User: The target is transcription elongation factor GreA from Candidatus Berkelbacteria.

Target sequence: MMEEIILTDSGREKLEAELVKLKNEDLKEVAEQIKSARELGDLSENADYHQAREKQAFIAGKIAEIEYKLSHGRMADKKGGGGVVAIGSHVILKSTDGEEEYDIVGATEADPLAGKISVSSPIAKAIMGHKSGDKVEVETPAGEQKFKIKKIT

Starting minibinder: GKSRKEIIEERYPMALRLFGKLMAASNLDASPEEMAEIKAKLRKIAAEAKSKEDVKRLVKAEFIKFEASQ

In silico complex, binder last:
Amino acid sequence: MMEEIILTDSGREKLEAELVKLKNEDLKEVAEQIKSARELGDLSENADYHQAREKQAFIAGKIAEIEYKLSHGRMADKKGGGGVVAIGSHVILKSTDGEEEYDIVGATEADPLAGKISVSSPIAKAIMGHKSGDKVEVETPAGEQKFKIKKIT
Amino acid sequence: GKSRKEIIEERYPMALRLFGKLMAASNLDASPEEMAEIKAKLRKIAAEAKSKEDVKRLVKAEFIKFEASQ
């Protein structure tokens, strides 16, 4: 089962910066360590050589992982409105207590008192993929609550 | 006007729904014992609030305390 990778602008920037450092600095450093270890040729240098090769494999593995995330990750989409509820959507929900507005965000950006709810929250899960006019039910510890999706932007 | 009991019975369901929505938005749950304590506090808020807007303010304040205790 493939897990969906969701990237914010800042998350992508951090991964790109880490990738640059790994490729331009760490890989070069370990290549020089391998070269130096091979040139010395005693038992302690053989251990250093093997440790450097292990570090090289680790760095290569990290590079591959980051490249995978950047290639297969989805950017949080700011295009709501007229479509379906998605990450980055701003939604207006109607209930018996009136209208409520939420921004659908990643977990690290969540601030429910400010109306920013995580994609993993029960409210976001109930409305995700639904369109304007749809009615949804949300289970809460205080009971089941019903909403109508009034607007998506 | 309305008796104090009637005011509480109008406001308590709104308070409970608001607290429940905040829990669901925050991915928080409560044990039956915690829920009983929350309900008692929400009834007190319904009795003490000056208006429906005051209910909302006090419920949010109570939620902040609950969130911090988690």
């Amino acid at each position: 089962m493939m897990e969906e990778i969701i990237l914010t602008d800042s998350g992508r920037e951090k991964l790109e910066a880490e990738l640059v450092k790994l490729k331009n600095e760490d890989l070069k450093e370990v290549a020089e360590q391998i070269k130096s270890a091979r040139e010395l040729g005693d038992l302690s240098e053989n251990a250093d050589y093997h440790q450097a090769r292990e570090k090289q494999a680790f760095i290569a593995g990290k590079i591959a992982e980051i490249e995978y995330k950047l290639s297969h990750g989805r950017m949080a989409d700011k295009k709501g409105g007229g479509g379906v509820v998605a990450i980055g959507s701003h939604v207006i929900l109607k209930s018996t207590d009136g209208e409520e507005e939420y921004d659908i965000v990643g977990a690290t950006e969540a601030d429910p008192l400010a109306g920013k709810i995580s994609v993993s929250s029960p409210i976001a899960k109930a409305i995700m993929g639904h369109k304007s006019g749809d009615k949804v039910e949300v289970e809460t510890p205080a009971g089941e609550q019903k909403f109508k999706i009034k607007k998506i932007t | 006007g309305k008796s104090r009991k009637e005011i509480i019975e109008e406001r308590y369901p709104m308070a409970l729904r608001l607290f429940g929505k905040l829990m669901a938005a925050s991915n928080l749950d409560a044990s039956p014992e915690e829920m009983a304590e929350i309900k008692a506090k929400l009834r007190k808020i319904a009795a003490e609030a000056k208006s429906k807007e005051d209910v909302k303010r006090l419920v949010k304040a109570e939620f902040i305390k609950f969130e911090a205790s988690q």

All structures and effects here come from computed predictions, not measurements.

How would binding shift if the binder took on Lys21Asp?

Expert: It would likely weaken. Lys21, in the binder's first helix, forms salt bridges with the target's Asp97 and Glu100. Aspartate loses both and puts a negative charge near Glu100, which probably repels it.

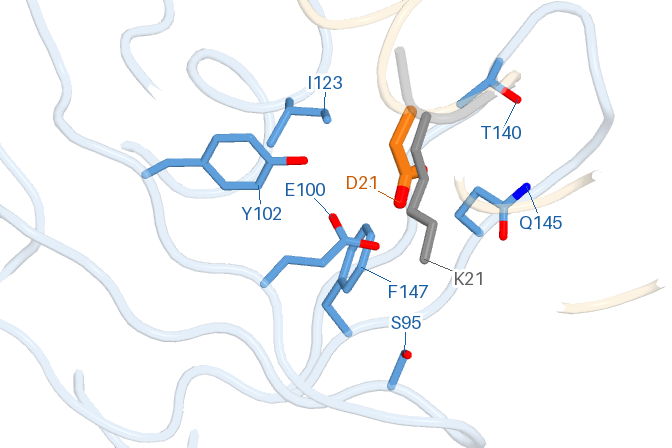
Lys21Asp, with the old side chain gray, the new one orange, and target residues, including Glu100 and Ile123, blue. Here and below, any dashes link polar atoms that lie close in one sampled model; some don't hold up in repeat predictions, and the text doesn't count them.

User: Is Lys21Thr/Ala25Leu/Asn27Gly deleterious to binding?

Expert: Yes, it is predicted to be. It removes the side chains that form salt bridges with the target's Asp97 and Glu100 and a hydrogen bond with Ser120. The mutant cannot be placed reliably on the target, so its new contacts are unknown.

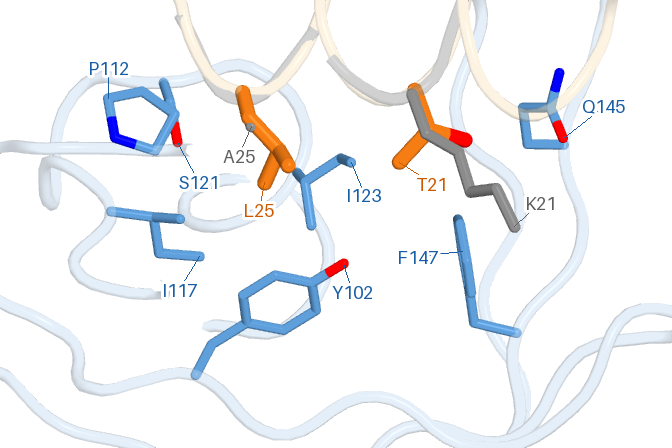
Lys21Thr and Ala25Leu, with the target's Tyr102, Ile123 and Phe147.

User: Is binding gained or reduced with Lys60Asn?

Expert: Neither; predicted binding is about the same. Lysine and asparagine both rest against the target's Leu113 from the third helix, suggesting that this contact needs no positive charge.

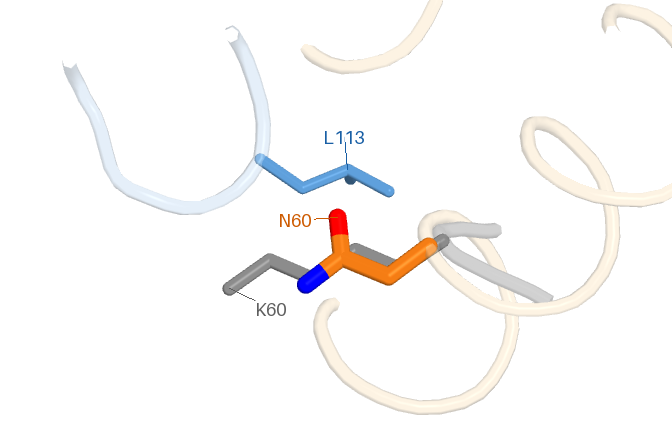
Lys60Asn beside the target's Leu113.

User: What is the expected effect of Arg17Met?

Expert: It is expected to diminish binding. Arg17, in the first helix, makes a salt bridge with the target's Asp97 and a backbone hydrogen bond to Gln145. Methionine touches both residues but makes neither bond, which likely explains the loss.

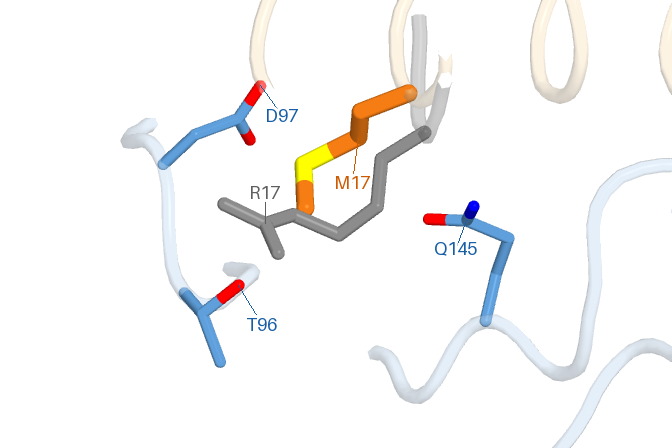
Arg17Met with the target's Thr96, Asp97 and Gln145.

User: Does the binder attach better after Met23Phe?

Expert: Yes, it is predicted to, and this mutant becomes the parent sequence. Both side chains meet the target's Pro141 from the first helix, but an aromatic ring may fit proline better. Elsewhere, the binder's Ala24 gains a backbone hydrogen bond with the target's Ile123, Lys21 bonds to its Ser95, and Phe63 reaches its Pro112.

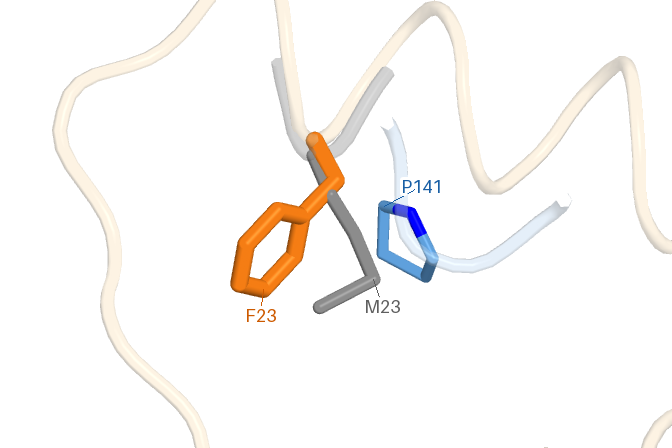
Met23Phe beside the target's Pro141.

User: How would binding shift with Ala25Leu/Asn27Gly/Lys60Arg?

Expert: It would likely weaken. Leu25 presses against the target's Tyr102, Ile117 and Ile123, which alanine only grazes, and Arg60 stays on the target's Leu113. However, Gly27 gives up the binder loop's hydrogen bonds to the target's Ser118 and Ser120, and Arg17 loses its bond to the target's Gln145. No single mutation can be blamed.

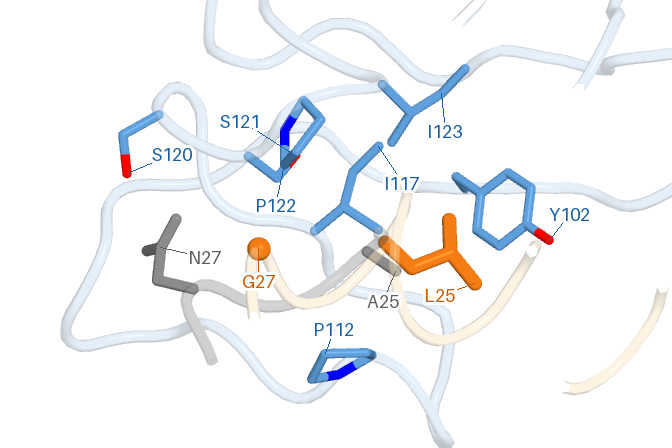
Ala25Leu and Asn27Gly, with the target's Tyr102, Ile117 and Ser120.

User: Is Ala25Leu/Asn27Pro/Lys65Glu deleterious?

Expert: Yes, predicted binding falls sharply. Leu25 again meets the target's hydrophobic patch around Tyr102, while position 65, in the third helix, has no lasting contact either way. Pro27 touches the target's Ser118 and Ser120 without asparagine's hydrogen bonds. Its rigidity may also strain the loop, though its effect is not isolated.

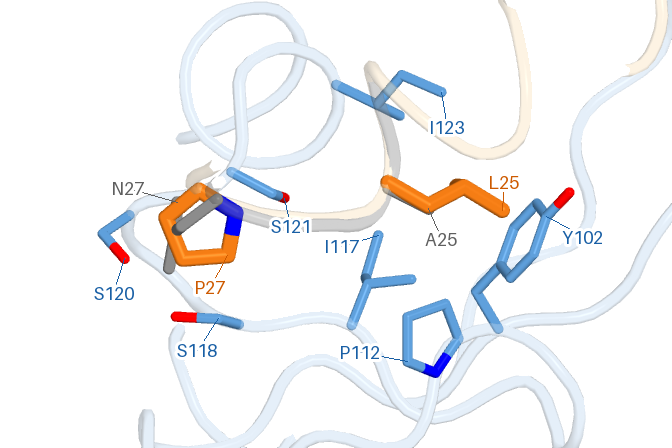
Ala25Leu and Asn27Pro, with the target's Tyr102, Ser118 and Ser120.

User: Is binding gained or reduced with Phe23Met/Asn27Gln/Lys60Tyr?

Expert: Reduced, by prediction. Gln27 keeps a hydrogen bond to the target's Ser120 but not Ser118, and Tyr60 still touches the target's Leu113. The contacts that arrived with Phe23 disappear, so the return to methionine probably contributes.

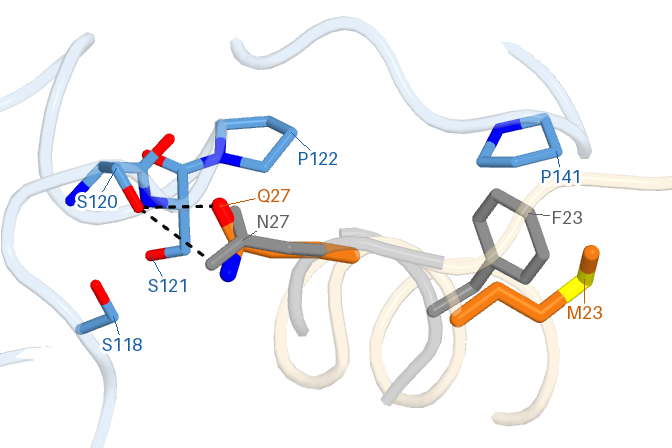
Asn27Gln and Phe23Met, with the target's Ser120, Ser121 and Pro141.

User: What effect is expected from Lys21Thr/Ser26Thr/Lys60Arg?

Expert: It is expected to enhance binding, and all three mutations enter the parent sequence. Thr21 gives up lysine's salt bridges but still lies against the target's Glu100 and Phe147. Thr26, at the end of the first helix, settles on the target's Pro112, which serine only brushes. Arg60 adds a hydrogen bond to the backbone of the target's Leu113. These gains may outweigh the lost bridges, but the credit belongs to the set.

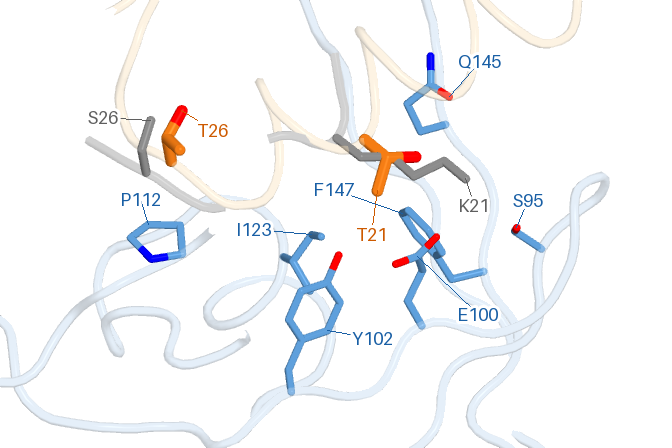
Lys21Thr and Ser26Thr, with the target's Glu100, Pro112 and Phe147.

User: Does the binder attach better with Ala25Leu alone?

Expert: No, it is predicted to attach about as before, so alanine stays. Leucine keeps alanine's contact with the target's Tyr102 and adds Ile117. Meanwhile, the binder's Thr21 and Ala24 lose their packing against the target's Glu100 and Ile123, respectively, perhaps cancelling the gain.

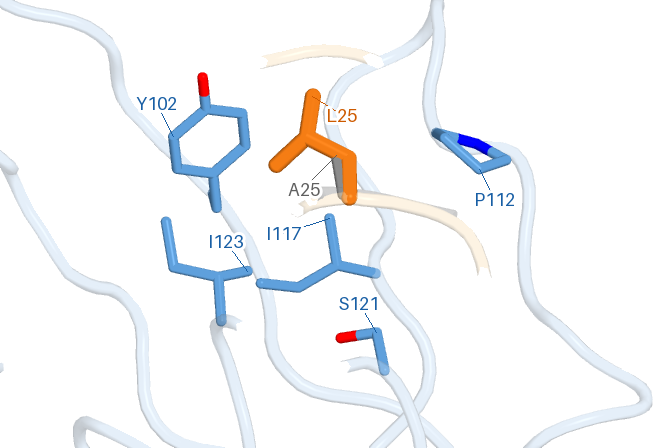
Ala25Leu with the target's Tyr102, Ile117 and Ile123.

User: How would binding shift with Leu22Ile?

Expert: It would likely weaken. Isoleucine sits more firmly on the target's Leu113 than leucine does, but neighboring Phe23 loses the target's Ala142. Branching close to the backbone may suit this part of the first helix poorly.

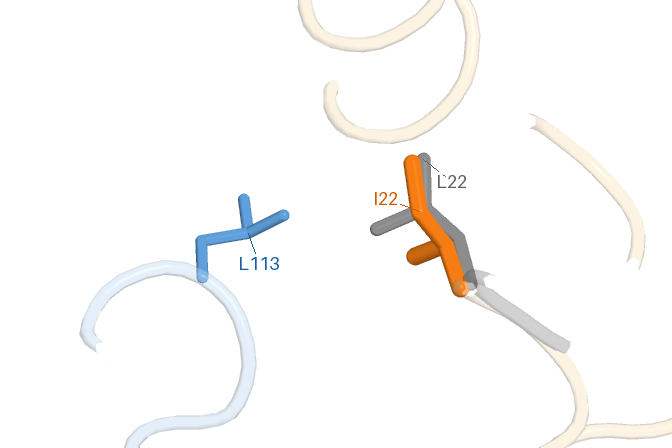
Leu22Ile beside the target's Leu113.

User: Is Leu22Met/Asn27Asp/Ala30Arg deleterious?

Expert: Yes, strongly so in the prediction. Met22 loses a faint contact with the target's Leu113, while Asp27 keeps the hydrogen bond to its Ser120. In the binder's loop, Ala30 nestles against the target's Pro141, whereas arginine finds no stable partner. The new loop charges may be unfavorable, but the three effects cannot be separated.

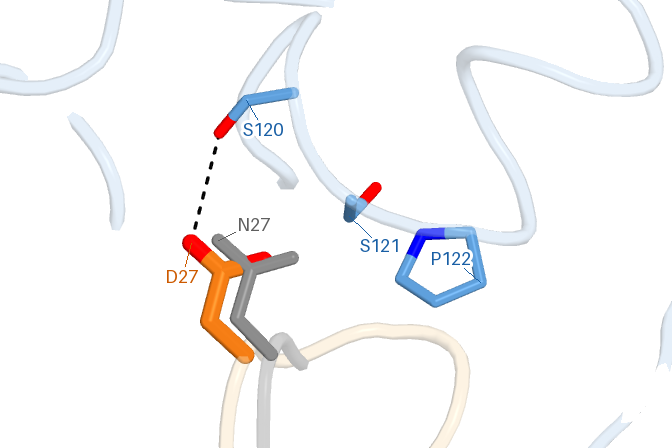
Asn27Asp with the target's Ser120, Ser121 and Pro122.

User: Is binding gained or reduced with Arg17His/Thr26His/Ala30Trp?

Expert: Predicted binding is greatly reduced. His17 trades the salt bridge with the target's Asp97 for a hydrogen bond to Gln145. His26 and Trp30 add contacts with the target's Leu113 and Thr140, respectively, but Phe23 loses the target's Thr140 and Ala142. Lost charge pairing and crowding may both contribute.

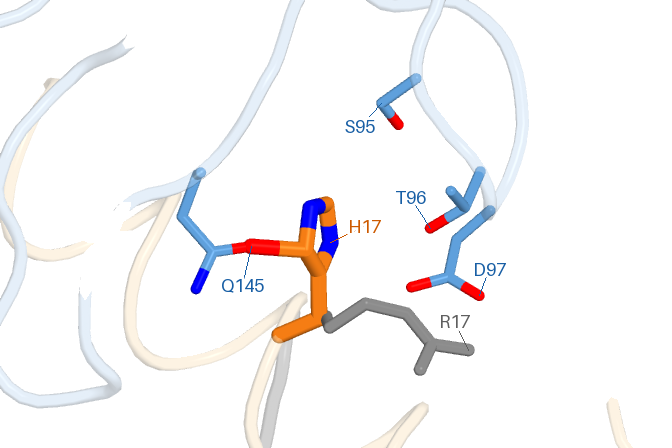
Arg17His with the target's Thr96, Asp97 and Gln145.

User: What is the expected effect of Met35Glu?

Expert: It is expected to diminish binding greatly. Met35, in the second helix, covers the target's Pro141 and Ala142. Glutamate hardly reaches Pro141, and the binder's Phe23 also loses part of its hold on that target loop. This nonpolar surface probably tolerates a charge poorly.

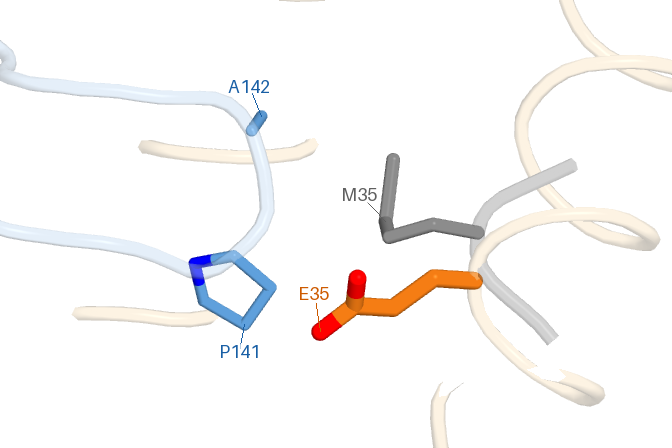
Met35Glu with the target's Pro141 and Ala142.

User: Does the binder attach better after Arg17Lys?

Expert: No, it is predicted to attach far less well. Lysine keeps the salt bridge with the target's Asp97 and forms a hydrogen bond to Thr96, so local contacts do not explain the drop. The binder's Thr21 and Ala25 lose the target's Glu100 and Tyr102, hinting that arginine's shape helps seat the helix.

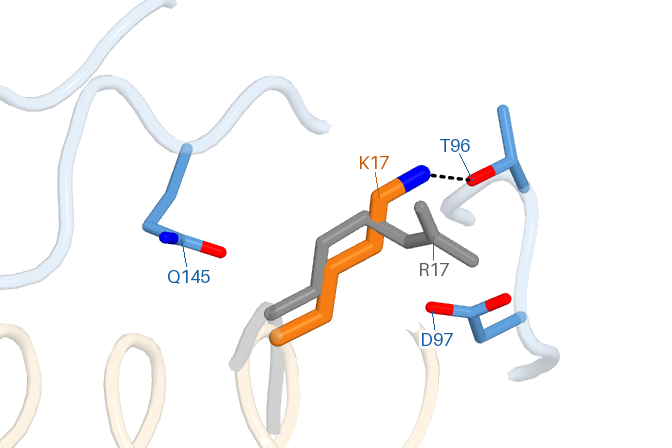
Arg17Lys with the target's Thr96, Asp97 and Gln145.

User: How would binding shift with Asn27Gly alone?

Expert: It would probably strengthen, and the mutation joins the parent sequence. Glycine drops the hydrogen bond to the target's Ser120 and only skims Pro122, so contacts do not account for the gain. It may let the loop turn more easily, although the earlier Gly27 mutants suggest that any benefit depends on the surrounding sequence.

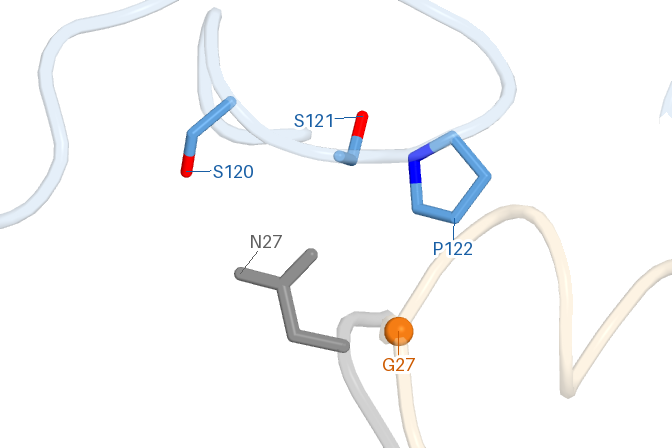
Asn27Gly with the target's Ser120, Ser121 and Pro122.

User: Is Ala25Leu deleterious in this parent sequence?

Expert: No, it is predicted to be neutral and is not kept. Leucine extends beyond the target's Tyr102 to Ile117 and Ile123, but the binder's Thr21 and Ala24 again lose packing, in what seems an even trade.

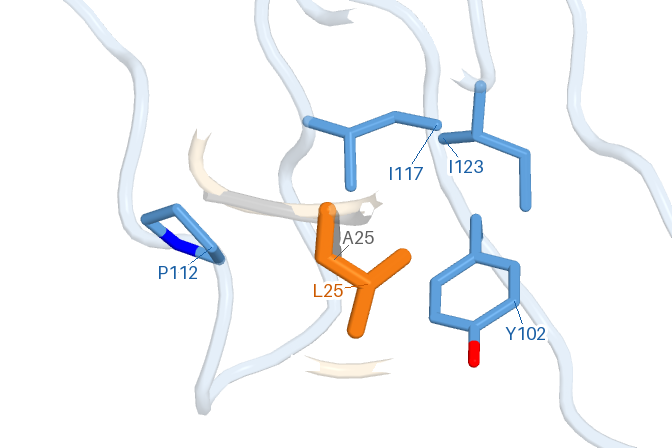
Ala25Leu with the target's Tyr102, Pro112, Ile117 and Ile123.

User: Is binding gained or reduced with Ala25Leu/Glu37Asp/Leu58Met?

Expert: Neither; predicted binding is essentially unchanged, so the parent sequence stands. Leu25 makes the same trade. Positions 37 and 58, in the second and third helices, have no consistent target contact before or after these conservative mutations.

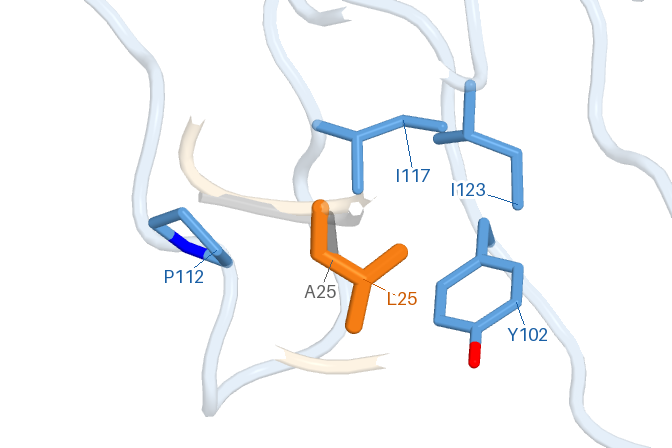
Ala25Leu in the triple mutant, with the target's Tyr102, Ile117 and Ile123.

User: Which design is best overall?

Expert: The one carrying Lys21Thr/Met23Phe/Ser26Thr/Asn27Gly/Lys60Arg. It is predicted to bind far better than the start, with a confidently modelled interface.

Final sequence: GKSRKEIIEERYPMALRLFGTLFAATGLDASPEEMAEIKAKLRKIAAEAKSKEDVKRLVRAEFIKFEASQ

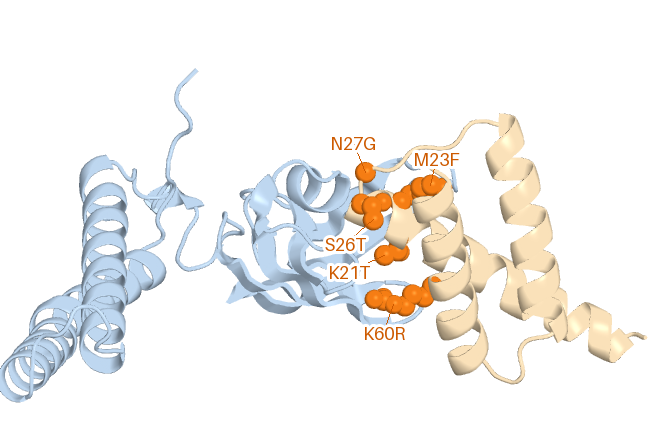
The final complex, with the target pale blue, the binder pale orange, and side chains that differ from the start as orange spheres.

User: What does this target want from a binder?

Expert: The predictions favor nonpolar cover for the target's loop from Thr140 to Ala142, supplied by the binder's aromatic Phe23 together with Leu16, Ala30 and Met35. They also favor arginine at binder position 17, paired with the target's Asp97; even lysine is a poor substitute.

Small residues suit the later part of the first helix. Ala24 bonds backbone to backbone with the target's Ile123, and Ala25 meets its Tyr102, where leucine brings no net benefit. Three binder residues are favored as a set: Thr21 against the target's Glu100 and Phe147, Thr26 on its Pro112, and Arg60 bonded to its Leu113. In that setting, glycine is preferred to asparagine at loop position 27.

The predictions argue against acidic residues at binder positions 21 and 35, isoleucine at 22, and replacing Arg17. Proline at 27 and bulky residues at 30 also look risky, though they appear only alongside other mutations.